Antibody substitutions at the surface of a Mutator protein

A tyrosine set in a helix, with glutamates close by on either side, was the most distinctive residue of the site considered here. The target was a Mutator protein from the Terrabacteria group, possibly a single domain of it, and the binder was an antibody variable fragment. However plausible they seem, the structures and binding effects described were computed, never measured.

Target sequence: MKKTTLCYLIKDDSYLMLKRDKKTNDPNHSKYIGVGGKVEPCESVTECLLREVYEETGFKLTGYHYHGIVYFHSDTFESEEMHLFTSSEYLGTLKETIEGSFYYVNQSEVYELNLWEGDPIFLKAIEEKRPFFRLNLYYEKDKLISHQFLETHE

Starting antibody: VH: EVQLVESGGGLVQPGGSLRLSCAASGFEFSFHKMNWVRQAPGKGLEWVGEIKNIFNDYTTHYAESVKGRFTISRDDSKNSLYLQMNSLKTEDTAVYYCARISRFGTQDDNGNSGIMPWGQGTTVTVSS VL: DIVMTQTPLSLSVTPGQPASISCKSSQSLKSGNSPDLLNWVLQKPGQSPQRLIYEASSRASGVPDRFSGSGSGTDFTLKISRVEAEDVGVYYCMQTKGLPTFGQGTKLEIK

Folding the sequences together gives this model.
Amino acid sequence: MKKTTLCYLIKDDSYLMLKRDKKTNDPNHSKYIGVGGKVEPCESVTECLLREVYEETGFKLTGYHYHGIVYFHSDTFESEEMHLFTSSEYLGTLKETIEGSFYYVNQSEVYELNLWEGDPIFLKAIEEKRPFFRLNLYYEKDKLISHQFLETHE
Amino acid sequence: EVQLVESGGGLVQPGGSLRLSCAASGFEFSFHKMNWVRQAPGKGLEWVGEIKNIFNDYTTHYAESVKGRFTISRDDSKNSLYLQMNSLKTEDTAVYYCARISRFGTQDDNGNSGIMPWGQGTTVTVSS
Amino acid sequence: DIVMTQTPLSLSVTPGQPASISCKSSQSLKSGNSPDLLNWVLQKPGQSPQRLIYEASSRASGVPDRFSGSGSGTDFTLKISRVEAEDVGVYYCMQTKGLPTFGQGTKLEIK
């Protein structure tokens, strides 16, 4: 199962969202996503977080919150273990990317975006300040079939 | 395929009440804000109100012209949207549409973006 | 409420010729750094409305590329590069920055 990171950067009451609108074979076409990518060999999850945020946005994180792990199970795409973060503590100036366009979207409005169907579930968990969570998402193609929060020990 | 089907329209006297229903299929209804829009005979489109999804706690908003008289509700387990209309006036005479209108582009279950599904409408006539 | 004003209110166009419809809003349709929340909607005769353009310039899936949207802030334009018989109907701009409101509509007819 490949490991990835995903970070929602926060400014005031808004998330920084990337609209993937520049593509032909992009599985994320026209969707709004956070910032992240694949953990590389010999890289820790935290090292990946910092690298991916810097590469995509130009921001250098000075703090973050680690919310949980989301396990994607798909009949179409490679299964994925995604490590989920937010951060409101960073330095730098947002750079443009040819992958798409960045938008600051108020946290109360994010659920109206064109998201992957499972993303609202973990976004709501973040909003409700759920303790560190593990979440299974089960997809067929682009359709979310079911989800399950796993029991955790604190 | 996405479908929205309205029902419950009819003839009603001023001051009366009527309840419209909208049956939804072909998408995950609980993830979407839903809307009522009306069109009076020979006139343009007028937004009536919205009810947000479960992630926005089903919050409702209404056009000023109907506030206090109309109530929108939904039942996600039945994939159904409702419009309760009270204290009806002759100016409420219109075709009433159920619609999925979002602030941003909305992907449907087939991966299409920007689609704004509407029903075929149900006619309400308020006349003595 | 955000007031939407369309011009013209009717158009009569020879097939194959271009058409252009203007829409002005009473306030900016930007919300911070978000896209302009302006939509174009077509209601063909006897049919329910359908969205053509969202976020000012993005075409909805299945909409022919002869339809294009442009503009920002308070001033927006829908263009049809070559009008076809199937394009007949009433065109509305609709904002979704606040509670949705529609323009008055522009009736497009073929000469």
């Amino acid at each position: 199962m490949k490991k990835t990171t995903l970070c929602y950067l926060i400014k005031d009451d808004s998330y920084l969202m990337l609209k993937r609108d520049k593509k032909t074979n992009d599985p994320n076409h026209s969707k709004y996503i956070g910032v992240g990518g694949k953990v590389e060999p010999c890289e820790s999850v935290t090292e990946c977080l910092l690298r991916e945020v810097y590469e995509e946005t130009g921001f250098k994180l000075t703090g973050y919150h680690y919310h949980g792990i989301v396990y994607f199970h798909s009949d179409t795409f490679e299964s994925e273990e995604m490590h989920l973060f937010t951060s409101s503590e960073y330095l730098g100036t947002l750079k443009e990317t040819i992958e798409g366009s960045f938008y600051y979207v108020n946290q109360s409005e994010v659920y109206e975006l064109n998201l992957w169907e499972g993303d609202p579930i973990f976004l709501k968990a973040i909003e409700e300040k759920r303790p560190f969570f593990r979440l299974n998402l089960y997809y067929e193609k682009d359709k979310l079939i079911s989800h399950q929060f796993l029991e955790t020990h604190e | 395929e996405v479908q929205l089907v309205e029902s419950g329209g009819g003839l009603v006297q001023p001051g009366g009440s009527l309840r419209l229903s909208c049956a939804a299929s072909g998408f995950e209804f609980s993830f979407h804000k839903m809307n009522w829009v009306r069109q009076a005979p020979g006139k343009g489109l007028e937004w009536v109100g919205e009810i947000k999804n479960i992630f926005n706690d089903y919050t409702t908003h209404y056009a000023e012209s109907v506030k206090g008289r109309f109530t929108i509700s939904r039942d996600d387990s039945k994939n159904s949207l409702y419009l309760q209309m009270n204290s009806l006036k002759t100016e409420d005479t219109a075709v009433y549409y159920c619609a999925r209108i979002s602030r941003f582009g909305t992907q449907d279950d087939n991966g299409n973006s920007g689609i704004m599904p509407w029903g075929q409408g149900t006619t309400v006539t308020v006349s003595s | 409420d955000i007031v939407m004003t369309q011009t013209p209110l009717s158009l009569s166009v020879t097939p194959g010729q271009p058409a252009s419809i203007s829409c002005k809003s009473s306030q900016s349709l930007k919300s911070g750094n978000s896209p302009d929340l302006l939509n174009w909607v077509l209601q063909k005769p006897g049919q329910s409305p359908q969205r053509l353009i969202y976020e000012a310039s993005s075409r909805a899936s299945g909409v022919p590329d002869r339809f294009s949207g442009s503009g920002s802030g308070t001033d927006f334009t829908l263009k049809i590069s070559r009008v076809e018989a199937e394009d007949v109907g009433v065109y509305y701009c609709m904002q979704t920055k606040g509670l949705p409101t529609f323009g008055q509509g522009t009736k497009l007819e073929i000469k």

Residues were numbered sequentially along each chain, without a standard antibody scheme. Each variant was built on and compared with the working design, the best one up to that point.

The first variant changed heavy-chain phenylalanine 55 to tyrosine and heavy-chain glutamine 107 to threonine. The starting antibody could not be placed reliably on the target, so neither old residue had assignable contacts. Computed binding went down, and the starting design was kept. The variant's placement was also uncertain, leaving no structural explanation.

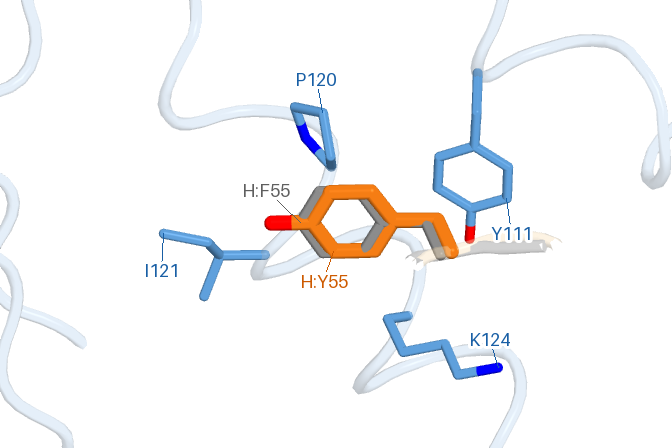
Heavy-chain phenylalanine 55 to tyrosine, with the old side chain in gray, the new one in orange, and target Tyr111, Pro120, Ile121 and Lys124 in blue. Throughout, dashed lines are the polar contacts of just the one model drawn; the text counts only contacts that most of the models share.

Next came light-chain serine 34 to phenylalanine, in CDR-L1, where the serine likewise had no dependable contacts. This variant scored far above the start and became the working design. The complex now had a defined arrangement, with the new ring against target Tyr32, Tyr103, Val105 and Leu113. These aromatic and aliphatic residues probably offered a nonpolar surface that serine was too small and polar to cover.

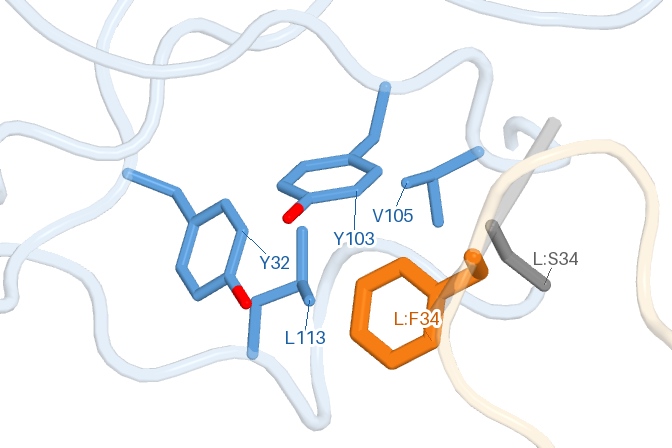
Light-chain serine 34 to phenylalanine, with target Tyr32, Tyr103, Val105 and Leu113.

Changing light-chain phenylalanine 34 to isoleucine replaced the ring on that patch with a branched side chain. Computed binding fell steeply, so phenylalanine stayed. Isoleucine reached only target Tyr104 and Val105, and the heavy chain lost hydrogen bonds, although salt bridges formed elsewhere. Hydrophobicity alone was apparently insufficient without the ring's reach and flat face.

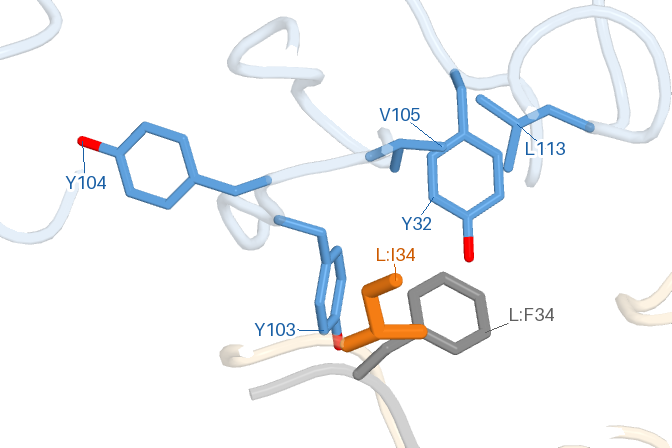
Light-chain phenylalanine 34 to isoleucine, with target Tyr32, Tyr103, Tyr104, Val105 and Leu113.

The following variant combined heavy-chain asparagine 56 to isoleucine with heavy-chain arginine 103 to lysine. The asparagine, in CDR-H2, had hydrogen-bonded to the backbone of target Ser108. The arginine, in CDR-H3, had lain against target Glu109 and held Glu112 through a salt bridge and a backbone hydrogen bond. The pair was predicted to destabilize the complex greatly and was dropped. Lysine kept the backbone bond and formed its salt bridge with target Glu109, while isoleucine rested on target Tyr111. Losing the asparagine's hydrogen bond was a plausible cause, though the substitutions were not separated.

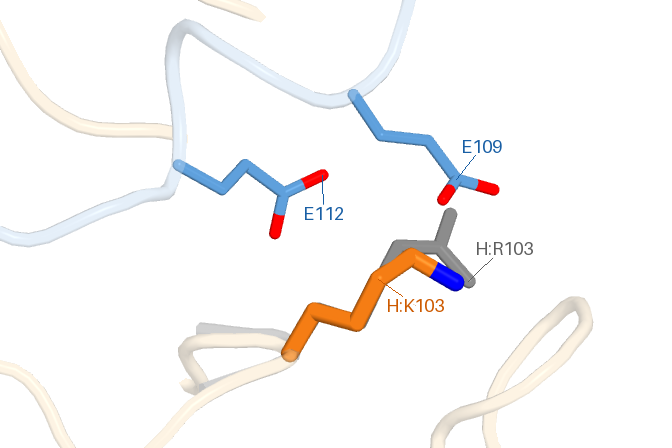
Heavy-chain arginine 103 to lysine, with target Glu109 and Glu112.

Heavy-chain phenylalanine 55 to tyrosine was then paired with heavy-chain phenylalanine 104 to asparagine. The former ring had nestled among target Tyr111, Pro120, Ile121 and Lys124, and the latter against target Glu112 and Leu113. The variant scored far below the working design and was discarded. It could no longer be docked with confidence. Adding polarity at these packing positions probably hurt, but either substitution might have dominated.

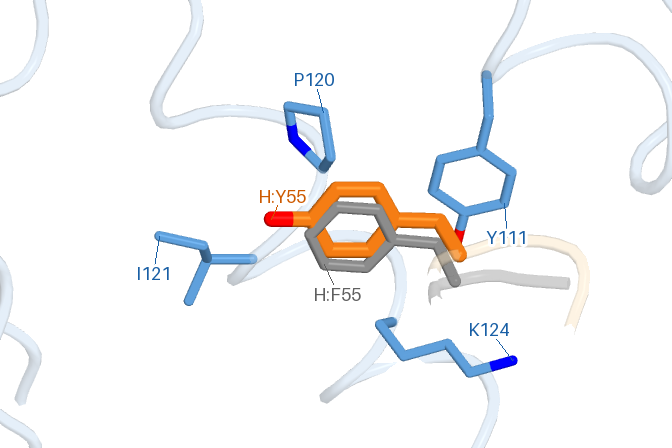
Heavy-chain phenylalanine 55 to tyrosine, with target Tyr111, Pro120, Ile121 and Lys124.

Another variant changed heavy-chain asparagine 56 to serine and light-chain asparagine 33 to serine. The asparagines had hydrogen-bonded to the target backbone at Ser108 and Phe102, respectively, and the light-chain one also leaned on target Tyr103. Computed binding went down, and both asparagines were retained. The serines merely grazed the target, suggesting that their shorter side chains could not reach the same backbone partners.

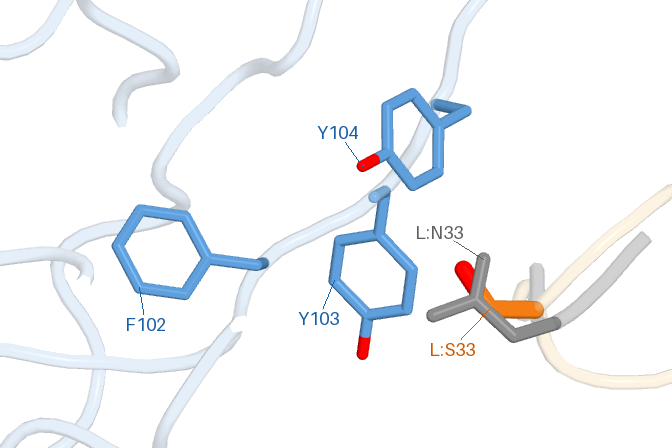
Light-chain asparagine 33 to serine, with target Phe102, Tyr103 and Tyr104.

In CDR-H1, heavy-chain glutamate 28 to threonine replaced a residue that had only brushed target Lys143. The substitution was predicted to stabilize the complex and was carried forward. Threonine hydrogen-bonded to target Glu117 and Lys143, although light-chain Phe34 lost touch with target Leu113. A neutral hydroxyl, able to donate and accept hydrogen bonds, probably suited this mixed-charge spot better than a carboxylate did.

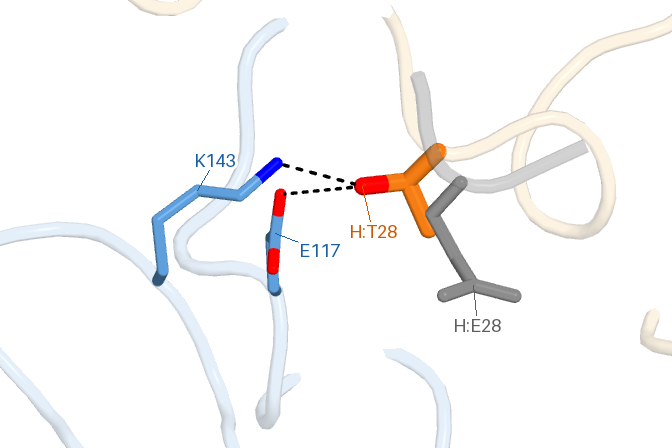
Heavy-chain glutamate 28 to threonine, with target Glu117 and Lys143.

Heavy-chain phenylalanine 31 to leucine came together with heavy-chain arginine 103 to lysine. The phenylalanine had rested on target Glu117, and the arginine by now formed salt bridges with target Glu109 and Glu112. Computed binding went up, and both substitutions entered the working design. Leucine still met Glu117, lysine kept the Glu109 bridge, and heavy-chain Phe104 and light-chain Phe34 gained packing. A better overall fit may have been responsible, with neither substitution individually creditable. The tolerance of lysine here also pointed to heavy-chain Ile56 as the likelier source of the earlier loss.

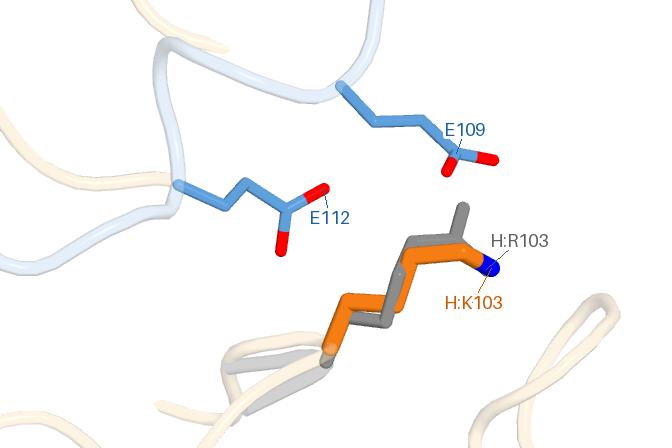
Heavy-chain arginine 103 to lysine, with target Glu109 and Glu112.

Heavy-chain serine 113 to leucine altered a CDR-H3 residue with no consistent target contact. Computed binding was essentially unchanged, and the serine stayed. Leucine lay against target Ser30, and heavy-chain Gln107 gained a hydrogen bond to target Lys31, but these additions seemed to contribute little.

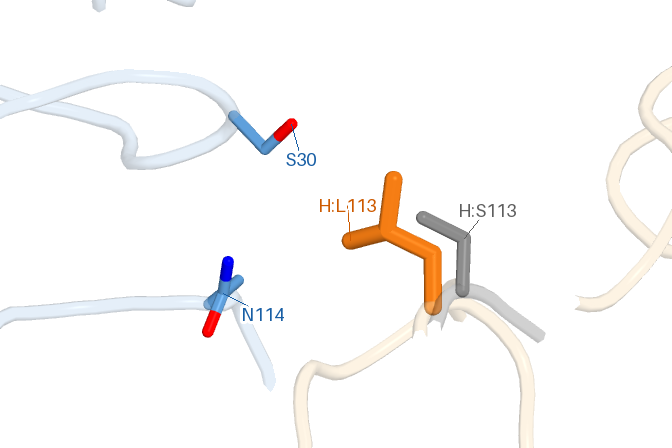
Heavy-chain serine 113 to leucine, with target Ser30 and Asn114.

The next variant changed heavy-chain lysine 103 to glycine and light-chain proline 35 to glutamate. The lysine had engaged target Glu109 and Glu112, and the proline had sat against target Tyr103. It scored far below the working design and was set aside. Glutamate kept the Tyr103 contact and added a hydrogen bond, but glycine made no lasting contact. The antibody shifted, breaking heavy-chain links to target Glu117 and Lys143. Removing a positive charge beside an acidic helix was a likely cost, though either substitution could also have loosened its loop.

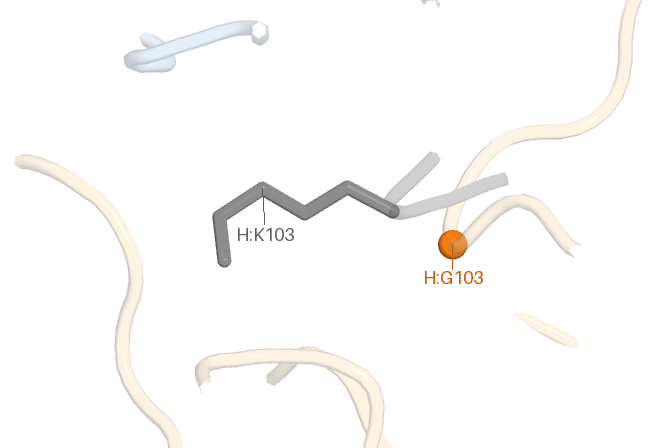
Heavy-chain lysine 103 to glycine, with the previous antibody superimposed on the new arrangement.

Light-chain serine 31 to histidine enlarged a CDR-L1 residue that had no regular partner on the target. The variant scored about level with the working design and was not adopted. Histidine hydrogen-bonded to target Glu109 while light-chain Pro35 came away from target Tyr103, so gain and loss may have cancelled.

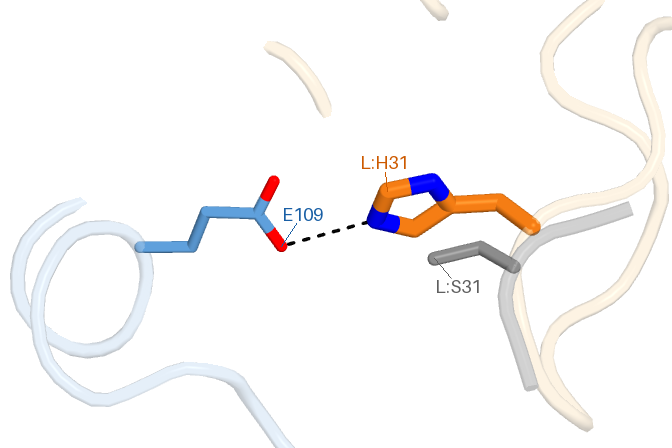
Light-chain serine 31 to histidine, with target Glu109.

Within CDR-H3, heavy-chain glycine 105 to alanine was combined with heavy-chain serine 113 to leucine. Neither old residue had touched the target consistently. Computed binding rose, and both substitutions were kept. The new side chains only skimmed target Asn114, with leucine also near target Ser30, but heavy-chain Thr106 now rested on Asn114, and heavy-chain Gln107 gained hydrogen bonds to target Lys31 and Asn114. Because leucine alone had been neutral, alanine seemed to matter, alone or in partnership, perhaps by steadying the loop.

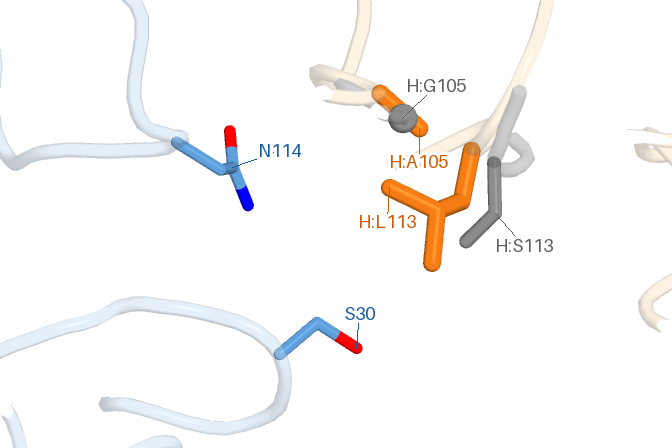
Heavy-chain glycine 105 to alanine and serine 113 to leucine, with target Ser30 and Asn114.

Heavy-chain glutamine 107 to threonine shortened a residue that had hydrogen-bonded to target Lys31 and Asn114 and pressed against the latter. Predicted stability hardly moved, so glutamine remained. Threonine preserved the side-chain and backbone hydrogen bonds to Asn114, which suggested that the Lys31 bond was dispensable.

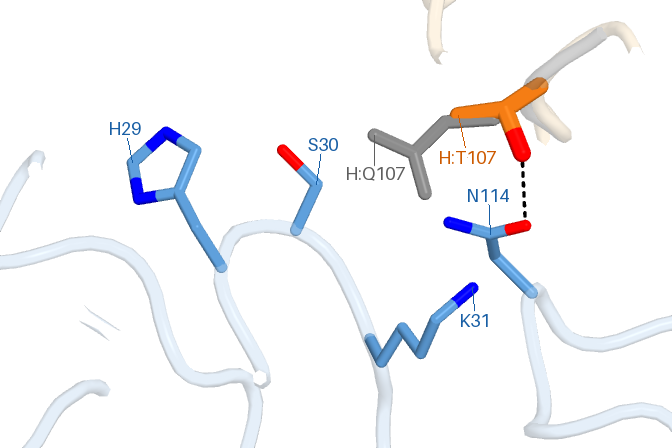
Heavy-chain glutamine 107 to threonine, with target His29, Ser30, Lys31 and Asn114.

Heavy-chain leucine 31 to threonine was tried with heavy-chain asparagine 56 to aspartate. The leucine had lain against target Glu117, and the asparagine had bonded to the backbone of target Ser108. The pair was predicted to destabilize the complex and was not kept. Threonine had no persistent contact, and aspartate touched target Tyr111 without the backbone bond, perhaps because it lacked asparagine's hydrogen-bond donor. Either loss could have explained the decline.

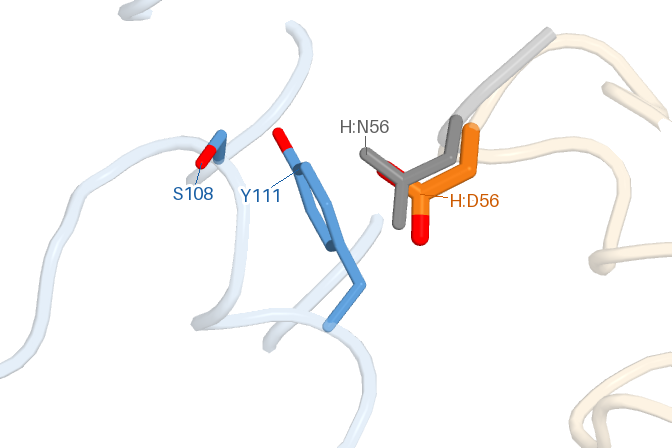
Heavy-chain asparagine 56 to aspartate, with target Ser108 and Tyr111.

The best design overall thus carried light-chain Phe34 and heavy-chain Thr28, Leu31, Lys103, Ala105 and Leu113. Its computed binding was far above that of the start, and its interface was modelled with confidence.

Final antibody: VH: EVQLVESGGGLVQPGGSLRLSCAASGFTFSLHKMNWVRQAPGKGLEWVGEIKNIFNDYTTHYAESVKGRFTISRDDSKNSLYLQMNSLKTEDTAVYYCARISKFATQDDNGNLGIMPWGQGTTVTVSS VL: DIVMTQTPLSLSVTPGQPASISCKSSQSLKSGNFPDLLNWVLQKPGQSPQRLIYEASSRASGVPDRFSGSGSGTDFTLKISRVEAEDVGVYYCMQTKGLPTFGQGTKLEIK

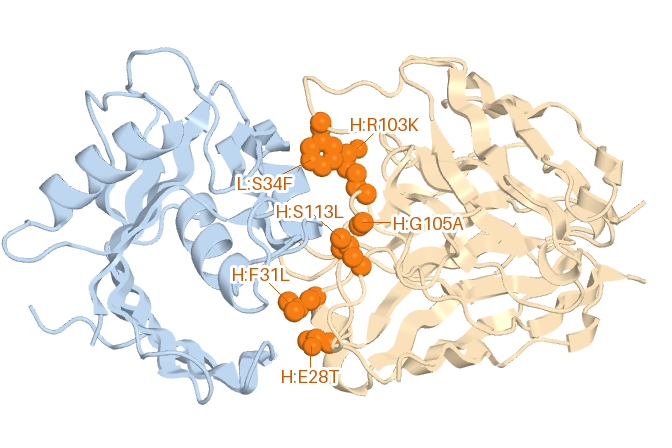
The final complex, with the target in pale blue, the antibody in pale orange, and side chains that differ from the start as orange spheres.

Taken together, the predictions favored an aromatic ring at light-chain position 34, against target Tyr32 and Tyr103, the clearest single-position effect. With less direct evidence, they favored heavy-chain phenylalanines at 55, beside target Tyr111 and Ile121, and at 104, beside target Leu113. Around these rings they preferred a positive side chain at heavy-chain 103, facing target Glu109 and Glu112, and a small hydroxyl-bearing one at heavy-chain 28, between target Glu117 and Lys143. The higher-scoring designs also had asparagines at heavy-chain 56 and light-chain 33 to reach the target backbone, leucine at heavy-chain 31, and heavy-chain Ala105 with Leu113 in the loop covering target Asn114. The predictions argued against serine or isoleucine at light-chain 34 and glutamate at heavy-chain 28, and against combinations that made the heavy-chain packing residues more polar, replaced the backbone-binding asparagines or removed the positive charge beside the acidic helix.